The surface to be covered here mixes two kinds of chemistry. Greasy and aromatic side chains sit on strands and on a neighbouring helix, and they ask for a binder that is itself greasy. Lysines and arginines surround and interrupt them, and they ask for negative charge or hydrogen-bonding partners. A binder has to serve both without burying a charge in the wrong place or crowding its own side chains. The target is the protein component of ribonuclease P from Candidatus Curtissbacteria, part of the enzyme that trims the leading end of precursor transfer RNAs.

Target sequence: MLPSKSRLKTSFFRSESKKYKKRVWGKNIVLSFEKGSGQLKAGVVVSKKIAALATRRNRIKRMIYESLRGYQDKLNGDLVIIVKEDLADLKKAEVEKILQPLLKKLI

The binder is a small helical protein of 67 residues, and its two long helices supply most of the interface.

Starting binder sequence: GEEEGEELPSEAVERALDELIAAHNIVQRILDANPGLSEEESDRFYDEELAPYWDRFFRALRRAAQQ

Folding the sequences together gives this model.
């Protein structure tokens, strides 16, 4: 039941245009935030080209989601976190050090 | 003309990132609507659909760095 690539491309242009976004660019990570009225909703984008093993991608995602604790009350809207480098060998505290200064720019 | 005629390299990077994020959001909605797929099928679909958007994003980053 998966749609074709042409359907995905068409839906992309129709449904995702013209939203206000604030972006914060880091060396390893880009934040893209759309302010809204609801609770913080976060998604992490990390590809196989960045981290080939699913276990590495899941570790990266988990560390990032844990670093967002404490921001649920400070940010309202949709946050997408784009991972540009494999962070799976870092400790949780090191990922927090990367993310906190970027997240503070969104507040 | 040139590839960067009416669009600055920084604008091309932003547009490529917009498209990557939109593709991610759309693909996630499709996968949420298809819970019967195995984890392997879901991962493959996600990776295959996002691959050209990642390629365009990294290509745009490289071009912006070269000026």
């Amino acid at each position: 039941m998966l749609p074709s690539k042409s359907r995905l491309k068409t839906s992309f242009f129709r449904s995702e245009s013209k939203k206000y976004k604030k972006r914060v660019w880091g060396k390893n990570i880009v934040l893209s935030f759309e302010k809204g009225s609801g609770q913080l909703k976060a998604g992490v984008v990390v590809s196989k080209k960045i981290a080939a093993l699913a276990t590495r991608r899941n570790r990266i995602k988990r560390m990032i989601y844990e670093s967002l604790r404490g921001y649920q009350d400070k940010l309202n809207g949709d946050l997408v976190i784009i991972v540009k480098e494999d962070l799976a060998d870092l400790k949780k505290a090191e990922v927090e050090k990367i993310l906190q200064p970027l997240l503070k720019k969104l507040i | 003309g040139e590839e960067e005629g009416e669009e600055l390299p920084s604008e091309a990077v932003e547009r490529a990132l917009d498209e990557l994020i939109a593709a991610h959001n759309i693909v996630q909605r499709i996968l949420d609507a298809n819970p019967g797929l195995s984890e392997e099928e879901s991962d493959r679909f996600y990776d295959e659909e996002l691959a050209p958007y990642w390629d365009r994003f990294f290509r745009a980053l490289r071009r912006a760095a070269q000026q």

On helix 1 of the binder, Val13 and Leu17 lie against the target's Trp25, Ile21 reaches target Val80 and Ile82, and Glu14 and Asp18 pair with target Arg23. On helix 2, Trp54 covers target Val45, Val46, Ser47 and Ile82, while Phe57 sits against target Trp25 and Lys84. All the structures and outcomes described below are computed; none has been measured.

The opening variant is E19P/I21M, on binder helix 1. In the template, Glu19 lies against target Phe12, and Ile21 packs against target Val80 and Ile82. The predicted effect is strongly negative, and the template stays as it is. The model no longer settles on a trustworthy binding arrangement, so there are no new contacts to interpret. Proline tends to disrupt a helix, which may be part of the reason, but the two changes come together and neither can be blamed alone.

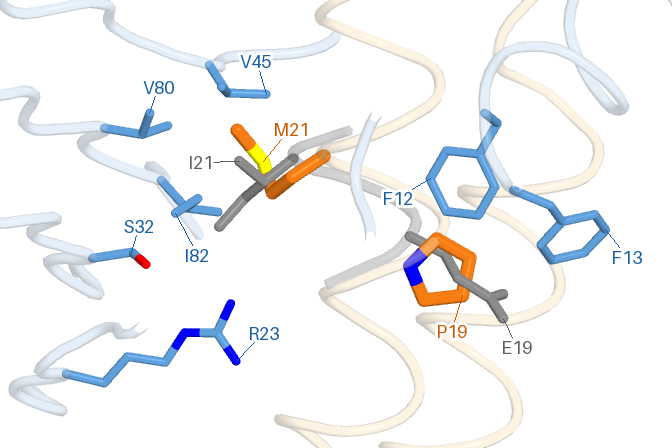
Close-up of E19P and I21M, the variant laid onto the earlier design's pose, with old side chains gray, new ones orange and target residues, including Phe12, Val80 and Ile82, blue. Dashes in these pictures mark polar contacts in a single prediction; the description keeps to bonds found in a majority of the models.

R29K keeps a positive charge on helix 1. Arg29 forms a salt bridge with target Glu16. Predicted affinity is essentially unchanged, so the template is kept. Lys29 has no lasting contact with the target, even though its charge would suit Glu16. The salt bridge, probably exposed at the edge of the interface, seems to contribute little in the model.

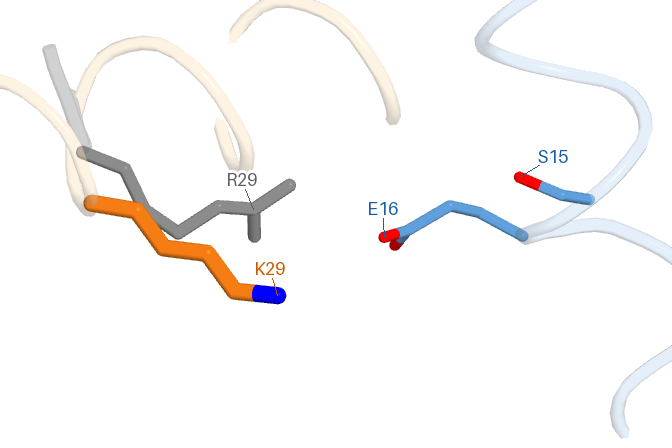
Close-up of R29K, with target residues Ser15 and Glu16.

R29L removes the charge at the same position, again giving up the salt bridge to target Glu16. This variant ranks level with the template, which remains in place. Leu29 finds no stable partner on the target, the pose shifts, and the binder's Asp18 gains a salt bridge with target Lys21. Taken with the lysine variant, this suggests that position 29 tolerates quite different side chains.

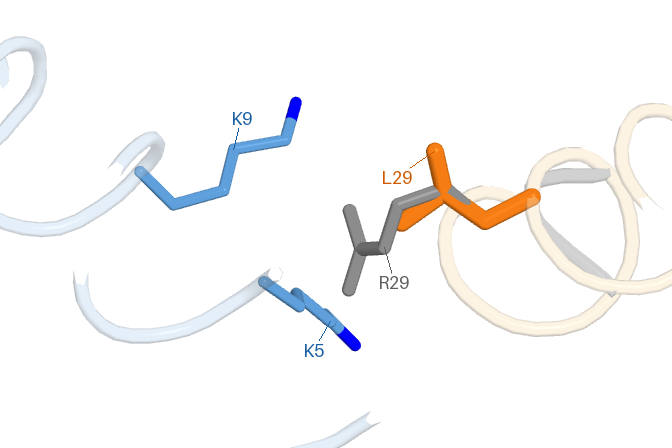
Close-up of R29L, the old binder laid onto the new pose, with target residues Lys5 and Lys9.

E49K reverses a charge on helix 2. Glu49 packs against target Lys5 and Leu8. The predicted effect is neutral, and the template does not change. Lys49 makes no steady contact, as might be expected of a positive side chain facing Lys5. The pose shifts: the binder's Gln28 now lies against target Arg7, while Leu37 and Phe45 leave target Leu2. These gains and losses may roughly cancel.

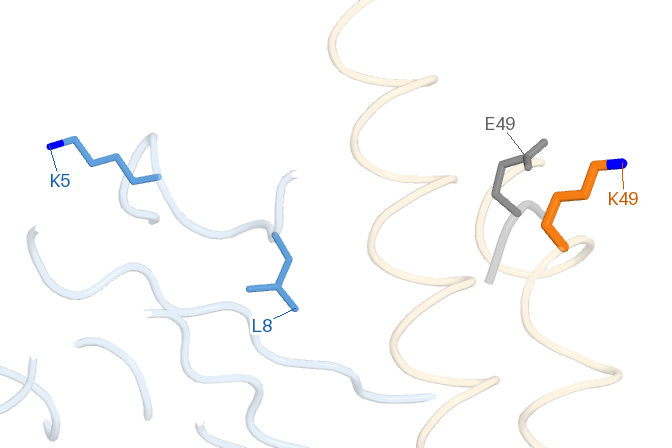
Close-up of E49K, with target residues Lys5 and Leu8.

E14A/L17F alters neighbouring turns of helix 1. Glu14 is linked to target Arg23 by a salt bridge and by a hydrogen bond from its backbone, and it also hydrogen-bonds to target Trp25. Leu17 packs on target Arg23, Trp25 and Ile82. The pair is predicted to destabilize the complex severely, and the template stands. No reliable pose remains. Losing the negative charge opposite Arg23 and adding bulk at position 17 are both plausible causes, and this variant cannot separate them.

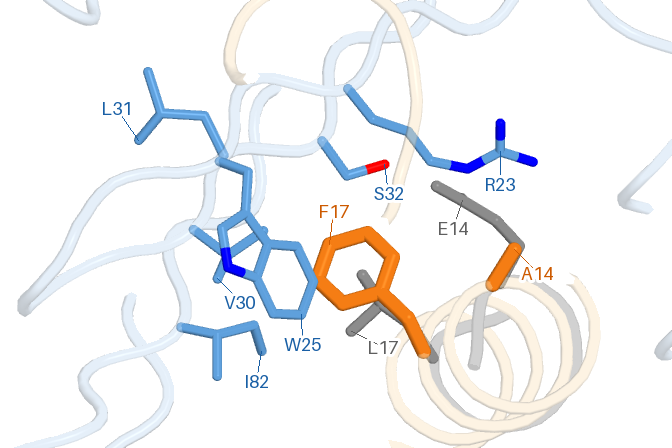
Close-up of E14A and L17F, with target residues including Arg23, Trp25 and Ile82.

L17W/E49W places a large aromatic ring on each helix. As before, Leu17 lies on target Arg23, Trp25 and Ile82, and Glu49 on target Lys5 and Leu8. The variant ranks far worse, and the template is retained. Once more the model offers no dependable arrangement. Tryptophan is much larger than leucine, so crowding at position 17 is a reasonable suspicion, though the change at position 49 may share the blame.

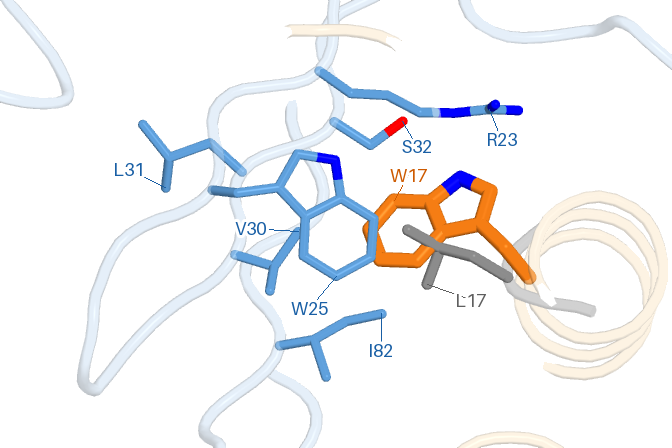
Close-up of L17W, with target residues including Arg23, Trp25 and Ile82.

R29Y/F57H changes one residue on each helix. Arg29 holds its salt bridge to target Glu16, and Phe57 packs on target Trp25 and Lys84. Predicted affinity decreases, and the template carries on unchanged. Tyr29 makes no steady contact, while His57 hydrogen-bonds to target Lys84 but gives up Trp25. New contacts appear elsewhere, from the binder's Asp18 to target Lys21 and from its Asn34 to target Leu2. The smaller, more polar ring at 57 may suit Trp25 less well, but the paired change leaves that unproven.

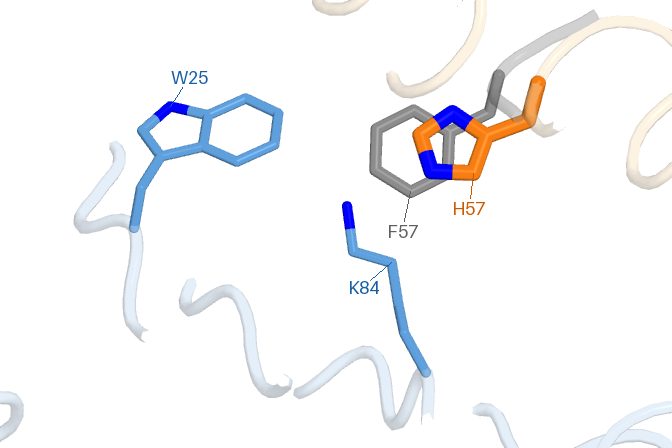
Close-up of F57H, with target residues Trp25 and Lys84.

V13R/L61E introduces a charge on each helix. Val13 packs on target Trp25, and Leu61 only grazes that same tryptophan. The predicted effect is positive, so both changes are carried into the template. Arg13 still lies against Trp25, Glu61 forms a salt bridge with target Lys84, and the binder's Asp18 pairs with target Lys21. The opposite charges of Glu61 and Lys84 offer a likely reason, although the share owed to each change is unknown.

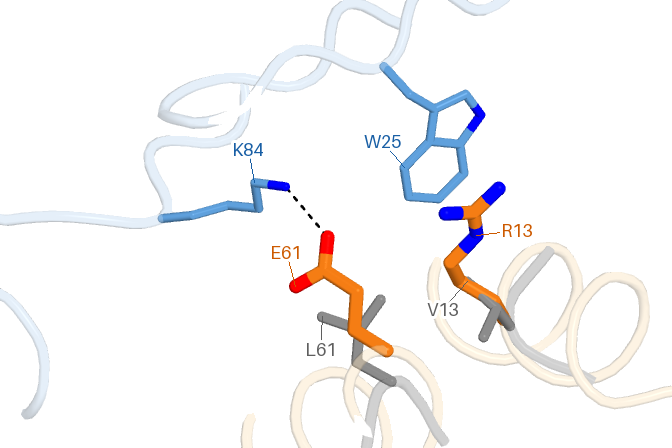
Close-up of V13R and L61E, with target residues Trp25 and Lys84.

L17A trims a side chain in the middle of the helix 1 face, where Leu17 touches target Arg23, Trp25 and Ile82. The modelled interaction gets stronger, and Ala17 joins the template. Ala17 keeps its contact with Arg23 and Trp25 but gives up Ile82. The binder's Leu20 now packs on target Val45 and Ile82, and Arg29 forms a salt bridge with target Glu16. A smaller residue at 17 probably lets its neighbours fit more closely, which also agrees with the poor showing of the variants carrying phenylalanine or tryptophan there.

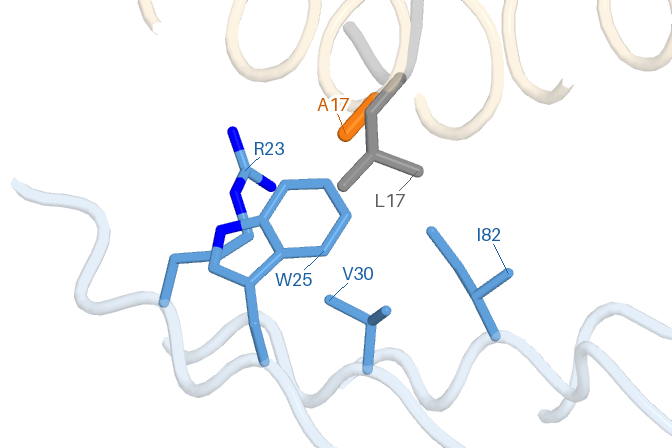
Close-up of L17A, with target residues Arg23, Trp25, Val30 and Ile82.

H24W enlarges an aromatic side chain on helix 1. His24 packs on target Val45. The variant ranks about equal to the template, which is left alone. Trp24 spreads over target Gly43, Val45 and Val80, yet Ala17 loses target Arg23 and Leu20 loses target Val45. The wider greasy contact may simply be paid for by those losses nearby.

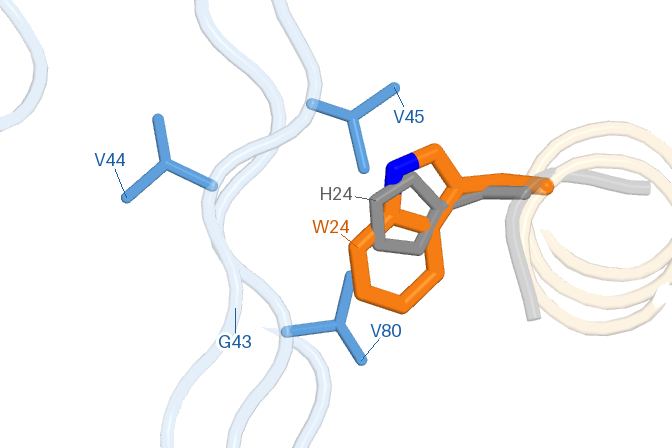
Close-up of H24W, with target residues Gly43, Val44, Val45 and Val80.

L20E puts a negative charge on helix 1 in place of a greasy side chain that packs on target Val45 and Ile82. It is predicted to destabilize the complex strongly, and the template is unaltered. Glu20 hardly meets either of those residues. The binder's Glu61 now touches target Trp25, but the salt bridge between Arg29 and target Glu16 is gone. A charged side chain is a poor match for valine and isoleucine, which likely explains much of the drop.

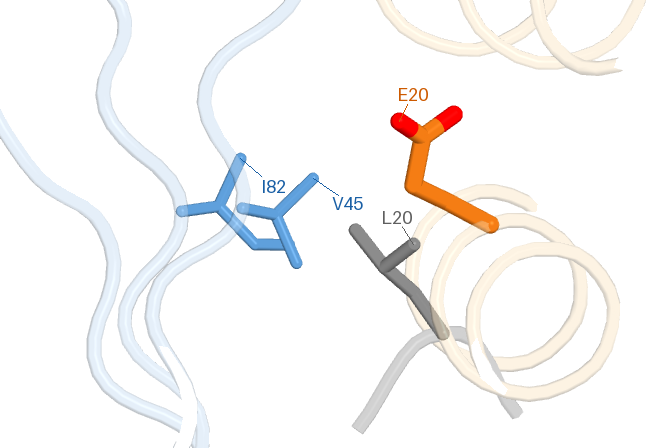
Close-up of L20E, with target residues Val45 and Ile82.

E61W takes a charge away from helix 2. In the template, Glu61 packs on target Lys84 and forms a salt bridge with it. Predicted affinity falls sharply, and Glu61 stays. Trp61 lies against both target Trp25 and Lys84, and the binder's Ile26 gains target Leu8, so contact as such is not lacking. What disappears is the negative charge facing Lys84, and that is the likeliest reason for the decline.

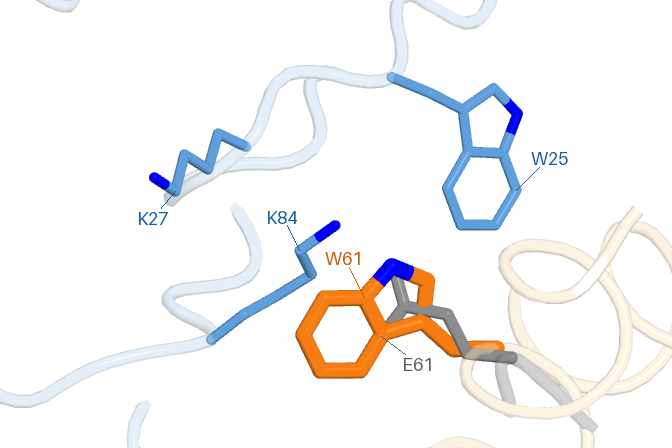
Close-up of E61W, with target residues Trp25, Lys27 and Lys84.

L20F returns to the position on helix 1 that packs on target Val45 and Ile82, this time with an aromatic ring. The variant ranks worse, and the template keeps its leucine. Phe20 still touches both target residues, but the pose shifts. His24 and Trp54 of the binder leave target Val45, and Arg29 loses target Glu16, while Ile21 gains target Ser32 and Glu61 gains target Trp25. The ring is greasy enough, so its extra size is the more probable problem.

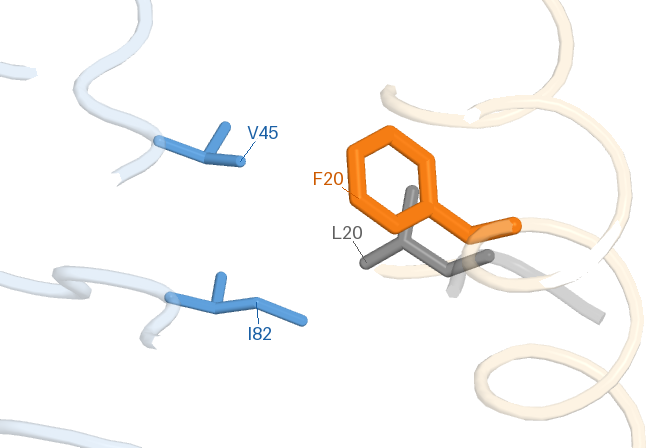
Close-up of L20F, with target residues Val45 and Ile82.

A23V/Y46F adds bulk on helix 1 and removes a hydroxyl group on helix 2. Ala23 packs on target Phe13, whereas Tyr46 makes only glancing contact with target Val44, Val45 and Val46. The predicted effect is strongly negative, and neither change is kept. Val23 now meets target Ile82 and Phe46 packs on target Val45, but within a different overall pose. Those greasy contacts look reasonable in themselves and do not explain the outcome.

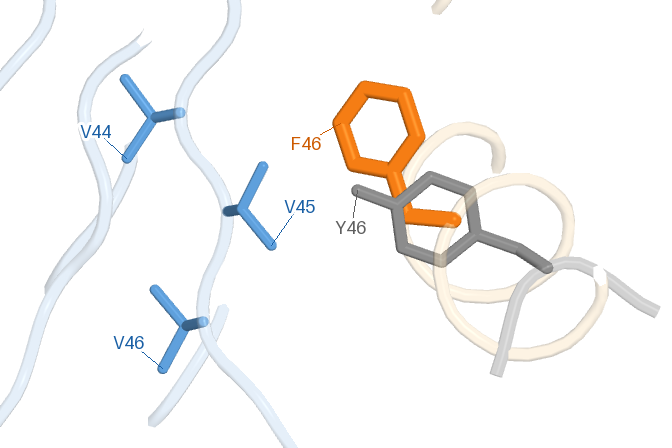
Close-up of Y46F, with target residues Val44, Val45 and Val46.

N25L/D47N changes one residue on each helix. Asn25 has no steady contact with the target, while Asp47 packs on target Lys48 and forms a salt bridge with target Arg57. Predicted affinity increases, and the template takes up both changes. Leu25 still touches nothing steadily. Asn47 packs on target Ser47 and Lys48, and its side chain hydrogen-bonds to the backbone of Lys48; the salt bridge to Arg57 is lost, as is Ala17's contact with target Arg23. The new hydrogen bond may outweigh the lost charge pairing, but the part played by Leu25 is not isolated.

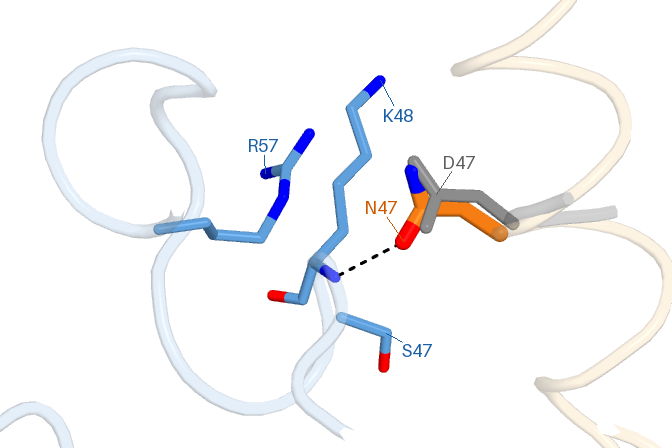
Close-up of D47N, with target residues Ser47, Lys48 and Arg57.

Y46Q/N47D changes adjacent residues on helix 2. Tyr46 packs on target Ser47, and Asn47 has the contacts just described with target Ser47 and Lys48. The modelled interaction gets weaker, and the template holds. Gln46 merely brushes target Lys61, while Asp47 makes salt bridges with target Lys48 and Arg57. Around them, the binder's Trp54 loses its hydrogen bond to target Ser47 and its packing on target Lys49, and Leu20 loses target Val45. The added charge pairing evidently does not make up for the rest in the model, though the two changes cannot be told apart.

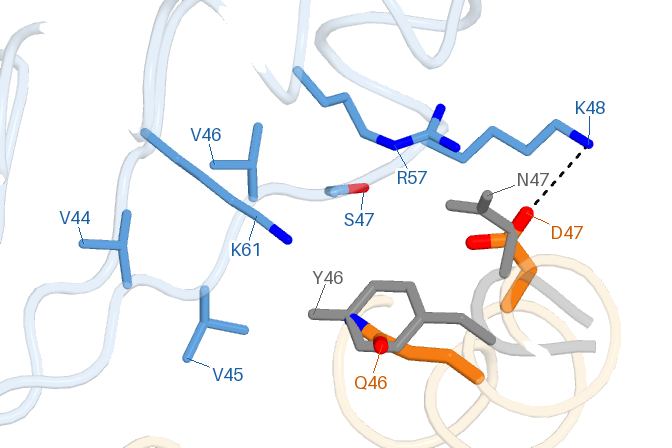
Close-up of Y46Q and N47D, with target residues including Ser47, Lys48, Arg57 and Lys61.

I21Q makes a greasy position on helix 1 polar. Ile21 packs on target Val80 and Ile82. This variant ranks far worse, and Ile21 remains in the template. Gln21 hydrogen-bonds to target Arg23 and keeps Val80, but it drops Ile82. On helix 2, Asn47 loses its hydrogen bond to the backbone of target Lys48, and Trp54 loses its own to target Ser47. A polar side chain is probably a poor substitute for isoleucine beside Val80 and Ile82.

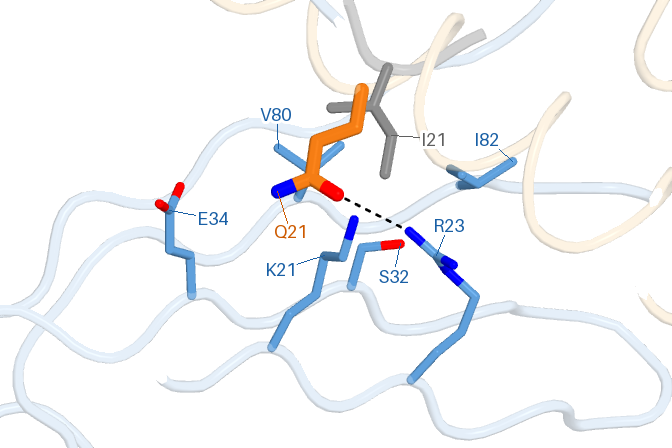
Close-up of I21Q, with target residues including Arg23, Val80 and Ile82.

L20W/I30Y brings in larger aromatic side chains at two points along helix 1. Leu20 packs on target Val45 and Ile82, and Ile30 on target Pro3. The pair is predicted to destabilize the complex markedly, and the template is unchanged. Trp20 covers Val45, Ser47 and Ile82, but Tyr30 has no steady contact. Ala17 also leaves target Trp25, and Phe45 leaves target Leu2. Excess size at position 20 is a plausible cause, in keeping with the phenylalanine variant, but the change at 30 may contribute.

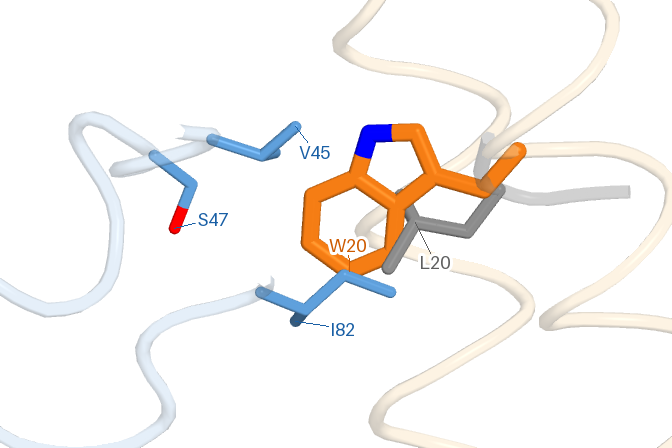
Close-up of L20W, with target residues Val45, Ser47 and Ile82.

A23K/N47A adds a charge on helix 1 and shortens a side chain on helix 2. Ala23 packs on target Phe13; Asn47 packs on target Ser47 and Lys48 and hydrogen-bonds to the backbone of Lys48. The predicted effect is negative, and the template is not altered. Lys23 has no steady contact, and Ala47 touches only Lys48. The pose shifts, with Trp54 losing its hydrogen bond to target Ser47 and its packing on target Lys49. Alanine cannot replace the side-chain hydrogen bond of asparagine, a likely but not isolated part of the loss.

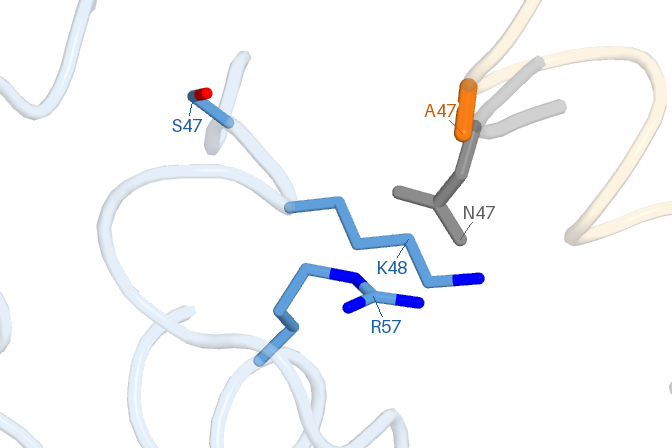
Close-up of N47A, with target residues Ser47, Lys48 and Arg57.

The best design overall is therefore the template that came out of N25L/D47N. It differs from the starting binder by V13R, L17A, N25L, D47N and L61E, and it ranks far better than that start in the predictions.

Final binder sequence: GEEEGEELPSEARERAADELIAAHLIVQRILDANPGLSEEESDRFYNEELAPYWDRFFRAERRAAQQ

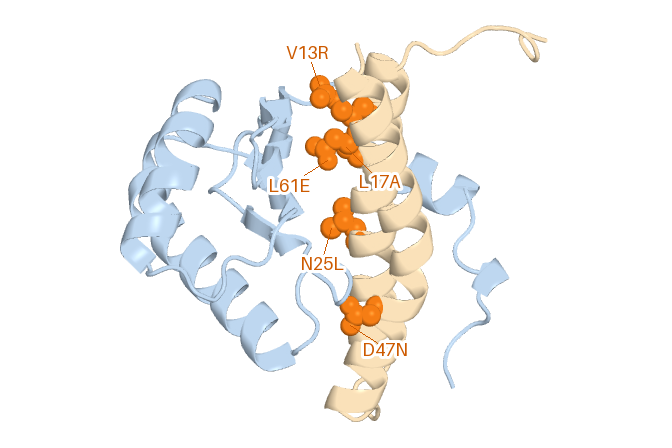
The whole final complex, with the target pale blue, the binder pale orange, and the side chains that differ from the start shown as orange spheres.

What this target wants, as far as the predictions go, is a greasy centre of well-judged size with charges placed around it. On helix 1 of the binder, position 21 favors isoleucine against target Val80 and Ile82, and glutamine there is strongly disfavored. Position 20 favors leucine against target Val45 and Ile82: glutamate is too polar, and phenylalanine, though greasy, also ranks worse. Position 17 favors something small. Alanine improves the prediction by itself, while phenylalanine and tryptophan appear only in poor variants that carry a second change.

On helix 2, position 61 favors a negative charge facing target Lys84, since tryptophan in its place is strongly disfavored despite good contact. Position 47 seems to favor asparagine, which can hydrogen-bond to the backbone of target Lys48; aspartate and alanine both do worse, but always alongside another change. Trp54 spans target Val45, Ser47, Lys49, Ile50 and Ile82 in the final model, and several of the weaker variants disturb it, so it looks worth protecting, although it is never changed itself. Glu14 and Asp18, which pair with target Arg23, also look sensible to keep, on thinner evidence.

Some positions leave room for choice. Lysine and leucine at 29, tryptophan at 24 and lysine at 49 all leave the prediction about level. The predictions favor spending effort elsewhere, and they advise against polar groups in the greasy centre, oversized rings where the helix sits close, and judging a change by the contact it gains without asking what its neighbours lose.